Redesigning a minibinder for 8-oxo-dGTP diphosphatase

On the surface of 8-oxo-dGTP diphosphatase from Moraxella lies a patch of largely hydrophobic strands, bordered by loops and helices bearing charged side chains. A 71-residue minibinder covers it, mainly with its second and third helices. All structures and outcomes here come from computation, not experiment.

Target sequence: MTTKCKTSPKITPVAVAVLRYGDEFLLAIRHAHQHQGGKLEFVGGKIESNETPQTTIIREVGEELGLDISTNSMCEFGQICHDYGDKMVRLYVYEIALTDSQYLDFKDKKFGLDNQALLWLDKMTLLQSDERFPQANQQILVWLDNK

Starting binder: MTKEEEREAAVKRVAEAIKEYAKENGIEITDEEFEDDVAILKLYLKSVQKRGWPPESDREMAKFIVDIILN

Predicted complex (target, then binder):
């Protein structure tokens, strides 16, 4: 479900892709230079003015992973509002099941197209790694735990 | 040896290889950073063990983990 946002003049919409194959989820590790330590994150990015959350996800997954998910089904998890102090972000979160051929293409890949490291984690391991996720993503873990 | 025991043994070997790799390349790793390296290594090994272990050496894995933190 969603955390309610107050109206703010600086709400940035972001789309988040929870990519799944079977009982495993594809995560990326953020670069240390951007944020200290290896943080886990889902693929995603800012929604541009002429995009929907779904078209943003298709674009970002293509750009970050080289993966075409334009024909995959997307299941909405919900929306999250997160306050960074000087701006607010609204996350539109979708789950996407990968096809067998998509999974076979990525199961042994170590890096995405921006040299981010890629890991496949089962749900239990993912939930046990909650401290590795940005605070804005914590509600996603709650949703996964409830499914 | 169970899969968990294999993973624990690999963690120990590769954690030492991380220290060796860093020293050889003049990379300074704090105790806190090393703890993060080991935590990420455990996640990585669990991920690849489920898919049948990659053909990487301990040194190649150490380089990979250090490169994640440095990149």
């Amino acid at each position: 479900m969603t955390t309610k946002c107050k109206t703010s003049p600086k709400i940035t919409p972001v789309a988040v892709a929870v990519l799944r194959y079977g009982d495993e989820f594809l995560l990326a590790i953020r670069h240390a230079h951007q944020h200290q330590g290896g943080k886990l994150e889902f693929v995603g990015g800012k929604i541009e003015s002429n995009e929907t959350p779904q078209t943003t996800i298709i674009r970002e997954v293509g750009e970050e992973l080289g993966l075409d998910i334009s024909t995959n089904s997307m299941c909405e998890f919900g929306q999250i509002c997160h306050d960074y102090g000087d701006k607010m972000v609204r996350l539109y979160v979708y789950e996407i099941a990968l096809t067998d051929s998509q999974y076979l293409d990525f199961k042994d890949k170590k890096f995405g197209l921006d040299n981010q490291a890629l890991l496949w984690l089962d749900k239990m391991t993912l939930l046990q790694s909650d401290e590795r996720f940005p605070q804005a993503n914590q509600q996603i873990l709650v949703w996964l735990d409830n499914k | 040896m169970t899969k968990e025991e294999e993973r624990e043994a690999a963690v120990k070997r590769v954690a030492e290889a991380i220290k060796e790799y860093a020293k050889e390349n003049g990379i300074e790793i704090t105790d806190e950073e090393f703890e993060d390296d080991v935590a990420i290594l455990k996640l990585y090994l669990k991920s690849v063990q489920k898919r049948g272990w990659p053909p990487e050496s301990d040194r190649e894995m150490a380089k990979f983990i250090v490169d994640i933190i440095l990149n």

Each design makes its mutations in the running best binder, initially this starting sequence.

With Ala15 to Ser and Ser47 to Leu, is the binder predicted to hold onto the target as well as before?

Result: No, it holds less well, and both mutations are dropped. Ala15, in the first helix, has no stable contact, while Ser47, in the second, hydrogen-bonds to the backbone of target Trp120. Leucine's side chain cannot make that bond, but the mutant cannot be placed reliably, so the cause is uncertain.

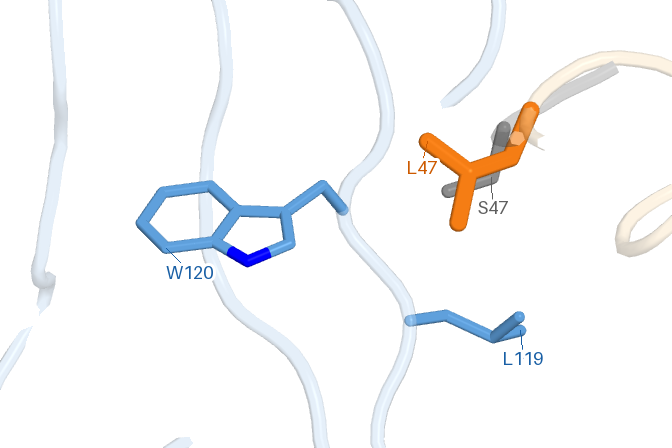
Ser47 to Leu, with the old side chain in gray, the new in orange, and target Leu119 and Trp120 in blue. Each close-up shows one of several predicted models, with close polar atoms joined by dashes; the discussion ignores those that don't recur across predictions.

Does Trp53 to Glu favour or disfavour predicted binding?

Result: It does neither, and the starting binder stays. This loop tryptophan has no lasting contact to lose. Glutamate sits near the negative charge of target Asp108, apparently at little cost.

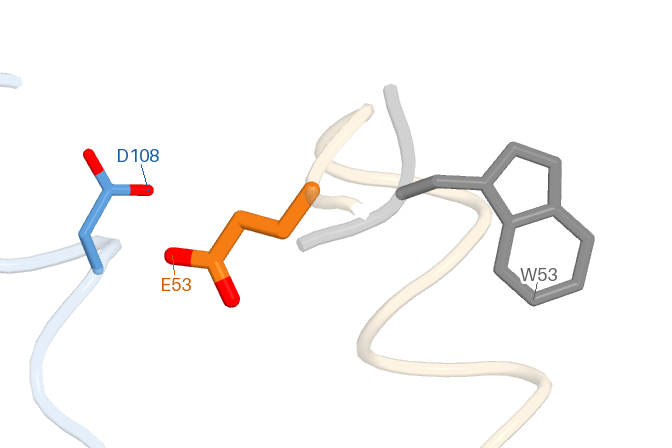
Trp53 to Glu, beside target Asp108.

Does pairing Ser47 to Gln with Trp53 to Glu cost affinity?

Result: No, predicted affinity rises, making this the running best. In place of serine's backbone bond, the longer glutamine hydrogen-bonds to target Glu24 and rests against Trp120. Binder Ile40 and Leu43 also pick up packing with target Ile29 and Leu119, respectively. Glu53, still near target Asp108, was neutral alone, so glutamine probably supplies the gain.

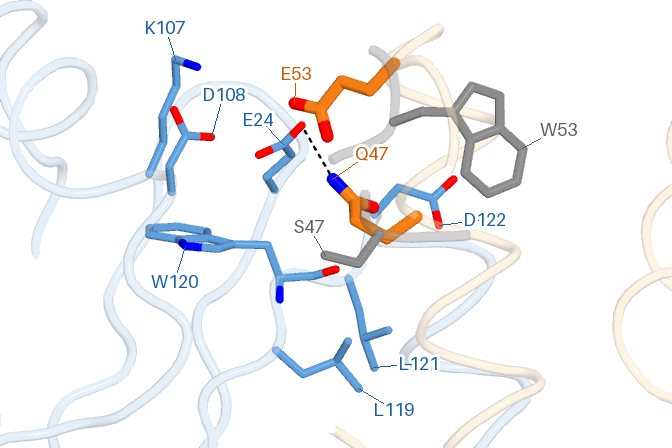
Ser47 to Gln and Trp53 to Glu, with target residues including Glu24, Asp108 and Trp120.

Do Lys46 to Leu and Asp67 to Arg enhance affinity over the running best?

Result: Yes, modelled affinity is enhanced, and both carry forward. The old side chains only graze the target. Now Leu46 packs against target Thr125, while Arg67, in the third helix, is long enough to lie on target Phe111 and hydrogen-bond to Asn115. Binder Tyr44 and Gln47 also gain bonds to the target backbone at Leu118 and Trp120. Either mutation, or both, could be responsible.

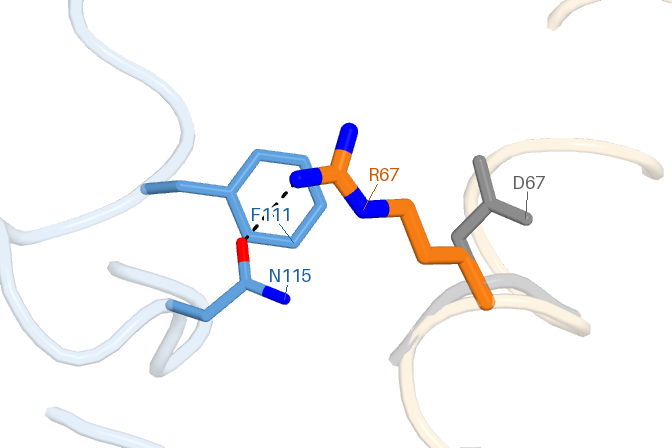
Asp67 to Arg, with target Phe111 and Asn115.

Does the binder gain or lose affinity with Glu32 to Met and Ile40 to Leu?

Result: It loses a great deal of predicted affinity, and the pair is discarded. In the second helix, position 32 gives up a faint contact with target Gln36, while Leu40 meets target Ile29 as isoleucine did. Elsewhere, the losses include binder Asp36's salt bridge to target Arg132 and binder Asn71's bond to target His31. Leucine's different branching may shift the fit, though methionine cannot be cleared.

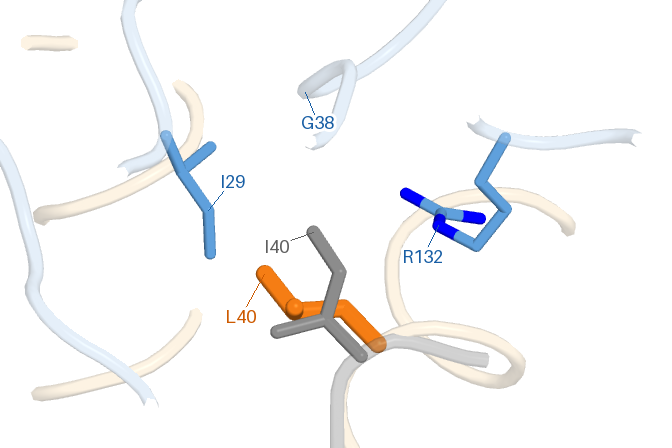
Ile40 to Leu, among target Ile29, Gly38 and Arg132.

With Glu32 to Arg, is the binder expected to hold on as well as before?

Result: Yes, about as well, and the running best stands. Glutamate only brushes target Gln36 and arginine finds no regular partner, which may be why reversing the charge matters so little.

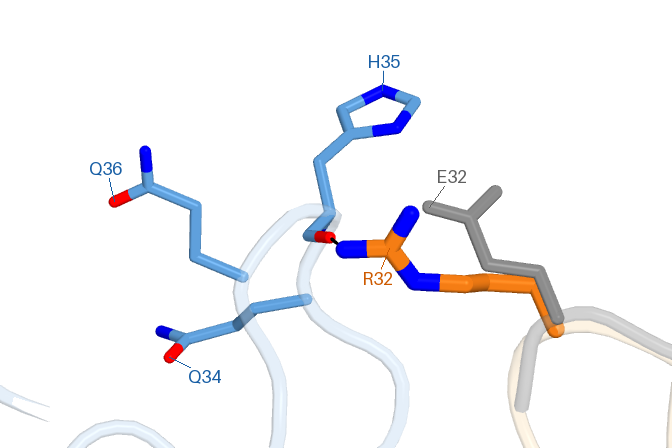
Glu32 to Arg, with target Gln34, His35 and Gln36.

Do Leu43 to Tyr and Gln47 to Asp favour or disfavour binding?

Result: They strongly disfavour predicted binding, and neither is kept. Tyrosine retains leucine's packing with target Leu119 and Leu121 and reaches further, even hydrogen-bonding to Ser129. The short, charged Asp47, however, loses glutamine's packing and its bond to the target Trp120 backbone. That loss, crowding by tyrosine, or both could outweigh the added contacts.

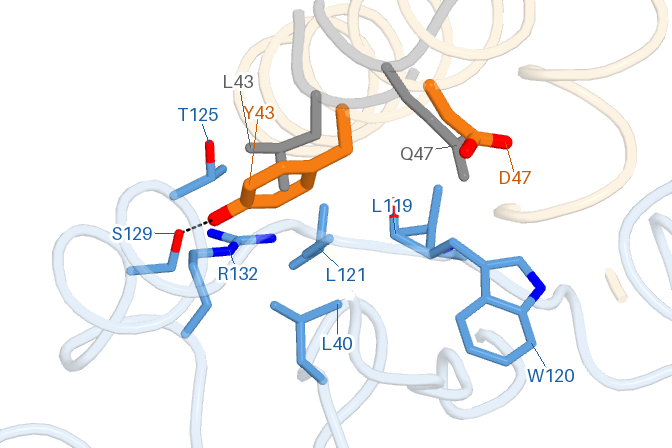
Leu43 to Tyr and Gln47 to Asp, with target residues including Leu119, Trp120, Leu121 and Ser129.

Is affinity lost with Leu46 to Lys and Arg51 to Gln?

Result: No, computed affinity is preserved, and the running best is unchanged. Lys46 still lies against target Thr125. Arg51 forms a salt bridge with target Glu24, bonds to Tyr103 and the Lys107 backbone, and leans on Trp120; glutamine manages just hydrogen bonds to Glu24 and Tyr103. These, with a new salt bridge from binder Glu53 to target Lys107, may be enough to compensate.

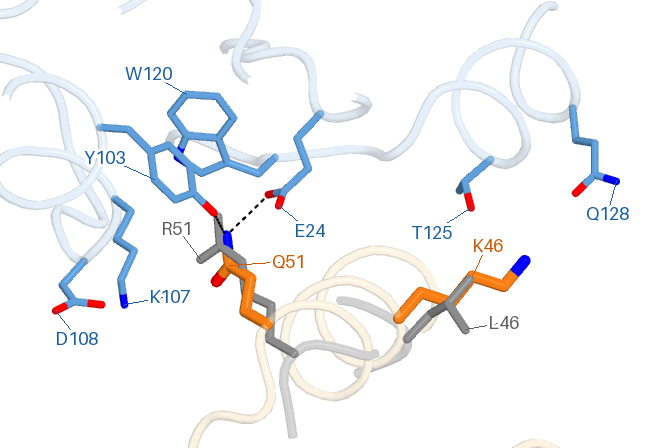
Arg51 to Gln and Leu46 to Lys, with target residues including Glu24, Tyr103, Lys107 and Thr125.

Does Gln47 to Gly raise or lower affinity?

Result: Predicted affinity falls sharply, so glutamine stays. Glycine has no side chain to cover target Leu119 or reach the Trp120 backbone, and binder Tyr44 loses its contacts with target Ile29 and Leu118. This single mutation suggests that Gln47 supports its neighbours too, although glycine's flexibility may also loosen the helix.

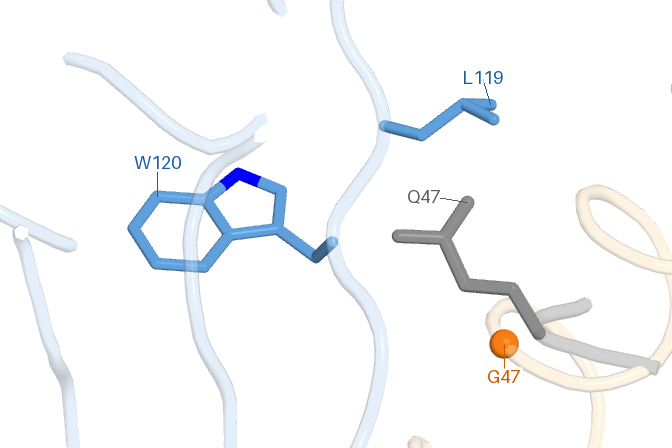
Gln47 to Gly, beside target Leu119 and Trp120.

After Leu46 to Val and Arg67 to Asp, does the modelled binder hold on as well as before?

Result: Yes, about equally, so neither is adopted. Valine takes over leucine's contact with target Thr125, while Asp67 gives up target Phe111 and Asn115. Arginine's contacts therefore look dispensable here, perhaps offset by new packing between binder Leu43 and target Leu40.

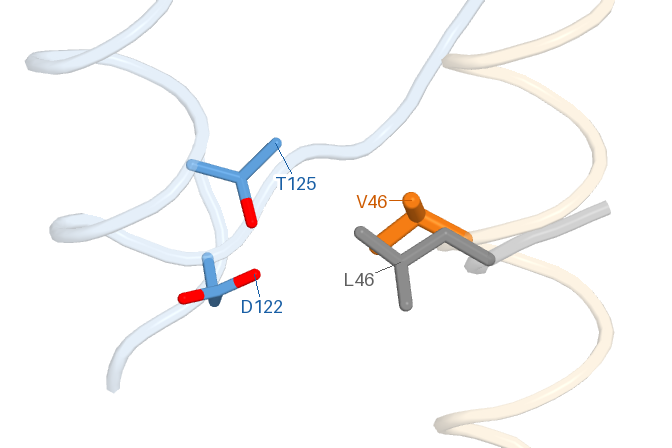
Leu46 to Val, with target Asp122 and Thr125.

Is Ile69 to Met favourable or unfavourable for binding?

Result: It favours predicted binding and joins the running best. Isoleucine at this third-helix position makes no consistent target contact, and methionine only skims target His31 and Ala32. The contacts do not explain the gain.

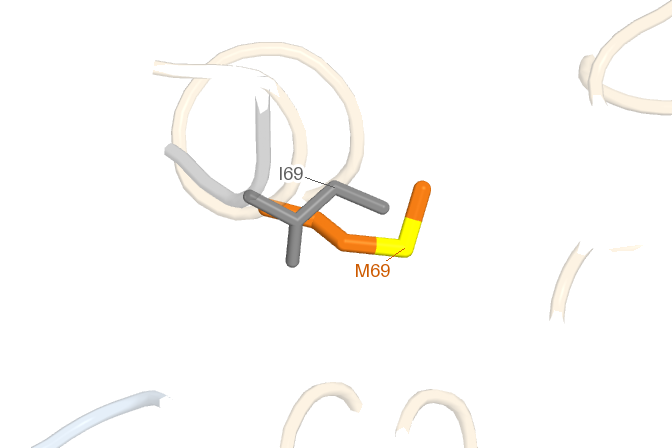
Ile69 to Met, with no target residue near enough to draw.

Do Val66 to Thr and Ile68 to Val cost the binder affinity?

Result: Yes, predicted affinity is lost, and both are set aside. Position 66 stays clear of the target either way. Val68 keeps isoleucine's contacts with target Ile29 and Ala117 and adds Phe111, so the interface offers no obvious cause. A polar threonine might disturb the binder's own packing.

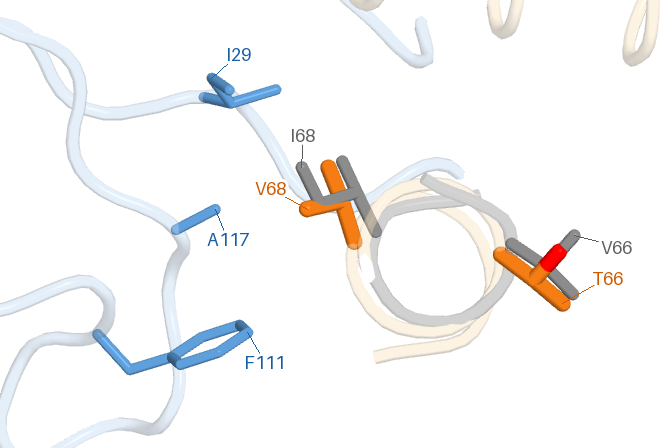
Ile68 to Val and Val66 to Thr, with target Ile29, Phe111 and Ala117.

Is affinity enhanced when Ile68 to Val comes with Lys12 to Ala?

Result: No, computed affinity is comparable, and nothing carries forward. Neither residue at position 12, in the first helix, engages the target, and Val68 again meets target Ile29, Phe111 and Ala117. This points toward Thr66 as the previous design's liability.

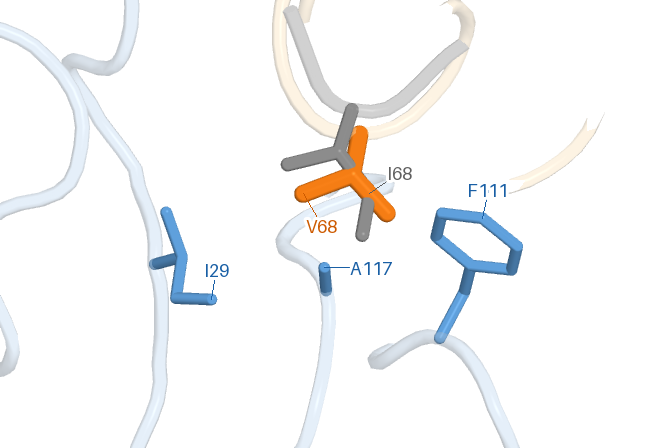
Ile68 to Val, among target Ile29, Phe111 and Ala117.

Is affinity gained or lost with Val48 to Ala and Ile68 to Val?

Result: Neither; predicted affinity is about the same, and the running best remains. Position 48, in the second helix, has no stable target partner before or after. Val68 still rests on target Ile29 and Ala117, so a smaller hydrophobic side chain seems adequate there.

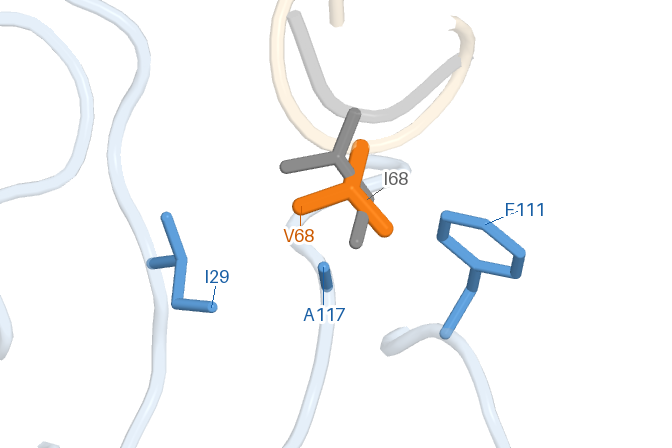
Ile68 to Val, shown against target Ile29, Phe111 and Ala117.

With Ile68 to Glu and Asn71 to Ile, does the binder still hold on as well?

Result: No, it is predicted to hold far less well, and both are rejected. Glu68 keeps target Ala117 and bonds to His31 but leaves Ile29. At the binder's tip, Ile71 loses asparagine's packing and hydrogen bonds with target His31 and Asn115. A charge on a hydrophobic patch and a detached terminus are both plausible causes.

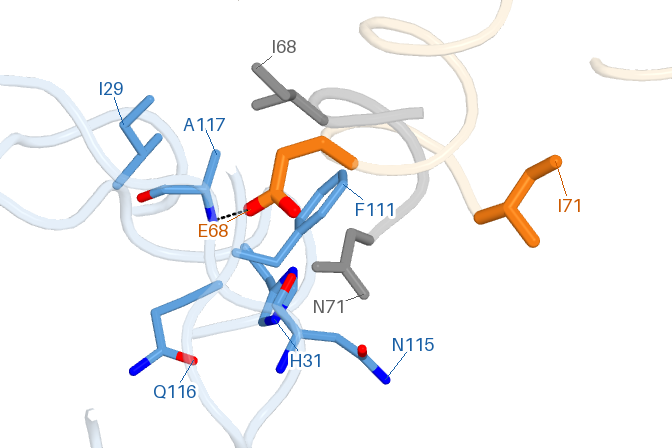
Ile68 to Glu and Asn71 to Ile, with target residues including Ile29, His31, Asn115 and Ala117.

Do Arg51 to Met and Glu53 to Tyr improve affinity over the running best?

Result: No, predicted affinity is greatly diminished, and neither is retained. Methionine touches target Glu24 and Leu121 but cannot reproduce arginine's salt bridge and hydrogen bonds. Tyr53 removes the like-charge pairing with target Asp108 yet hardly reaches Trp120. Since the design with Gln51 held up, lost polar bonding at 51 is a likely cause, though tyrosine may contribute.

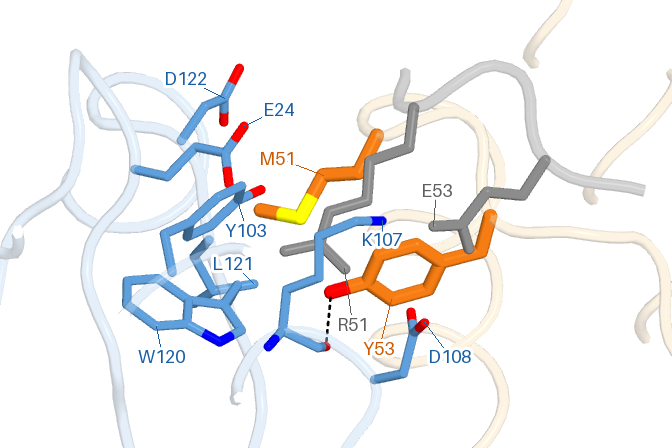
Arg51 to Met and Glu53 to Tyr, with target residues including Glu24, Tyr103, Asp108 and Trp120.

The overall best design carries Lys46 to Leu, Ser47 to Gln, Trp53 to Glu, Asp67 to Arg and Ile69 to Met. It is predicted to bind far better than the start, with a confidently modelled interface.

Final binder: MTKEEEREAAVKRVAEAIKEYAKENGIEITDEEFEDDVAILKLYLLQVQKRGEPPESDREMAKFIVRIMLN

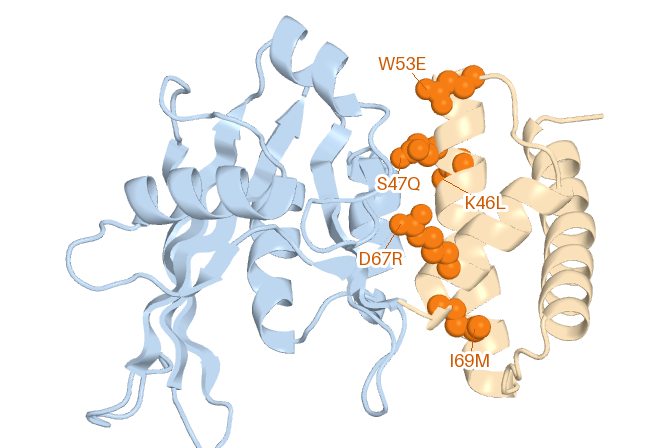
The final complex, with the target pale blue, the binder pale orange and the mutated side chains as orange spheres.

Against this target, the predictions favour a hydrophobic centre secured by polar bonds. Binder Ile40, Leu43, Tyr44 and Ile68 cover the strands around target Ile29, Ala117 and Leu119, while binder Phe64 meets target Phe111. Position 47 does best with glutamine, neutral and able to bond to the target Trp120 backbone, and position 51 suits a long hydrogen-bond donor facing target Glu24 and Tyr103. Binder Asp36 and Lys50 add salt bridges to target Arg132 and Asp122, and binder Asn71 ties down the end of the chain. Methionine is preferred at 69, for reasons that remain unclear.

The models allow some latitude at binder positions 32, 46, 53 and 67, and accept valine at 68. They argue most directly against glycine at 47. On the less certain evidence of paired mutations, they also discourage leucine or aspartate there, reshaping 40 or 43, threonine at 66, a negative charge at 68, and hydrophobic replacements at 51 or 71.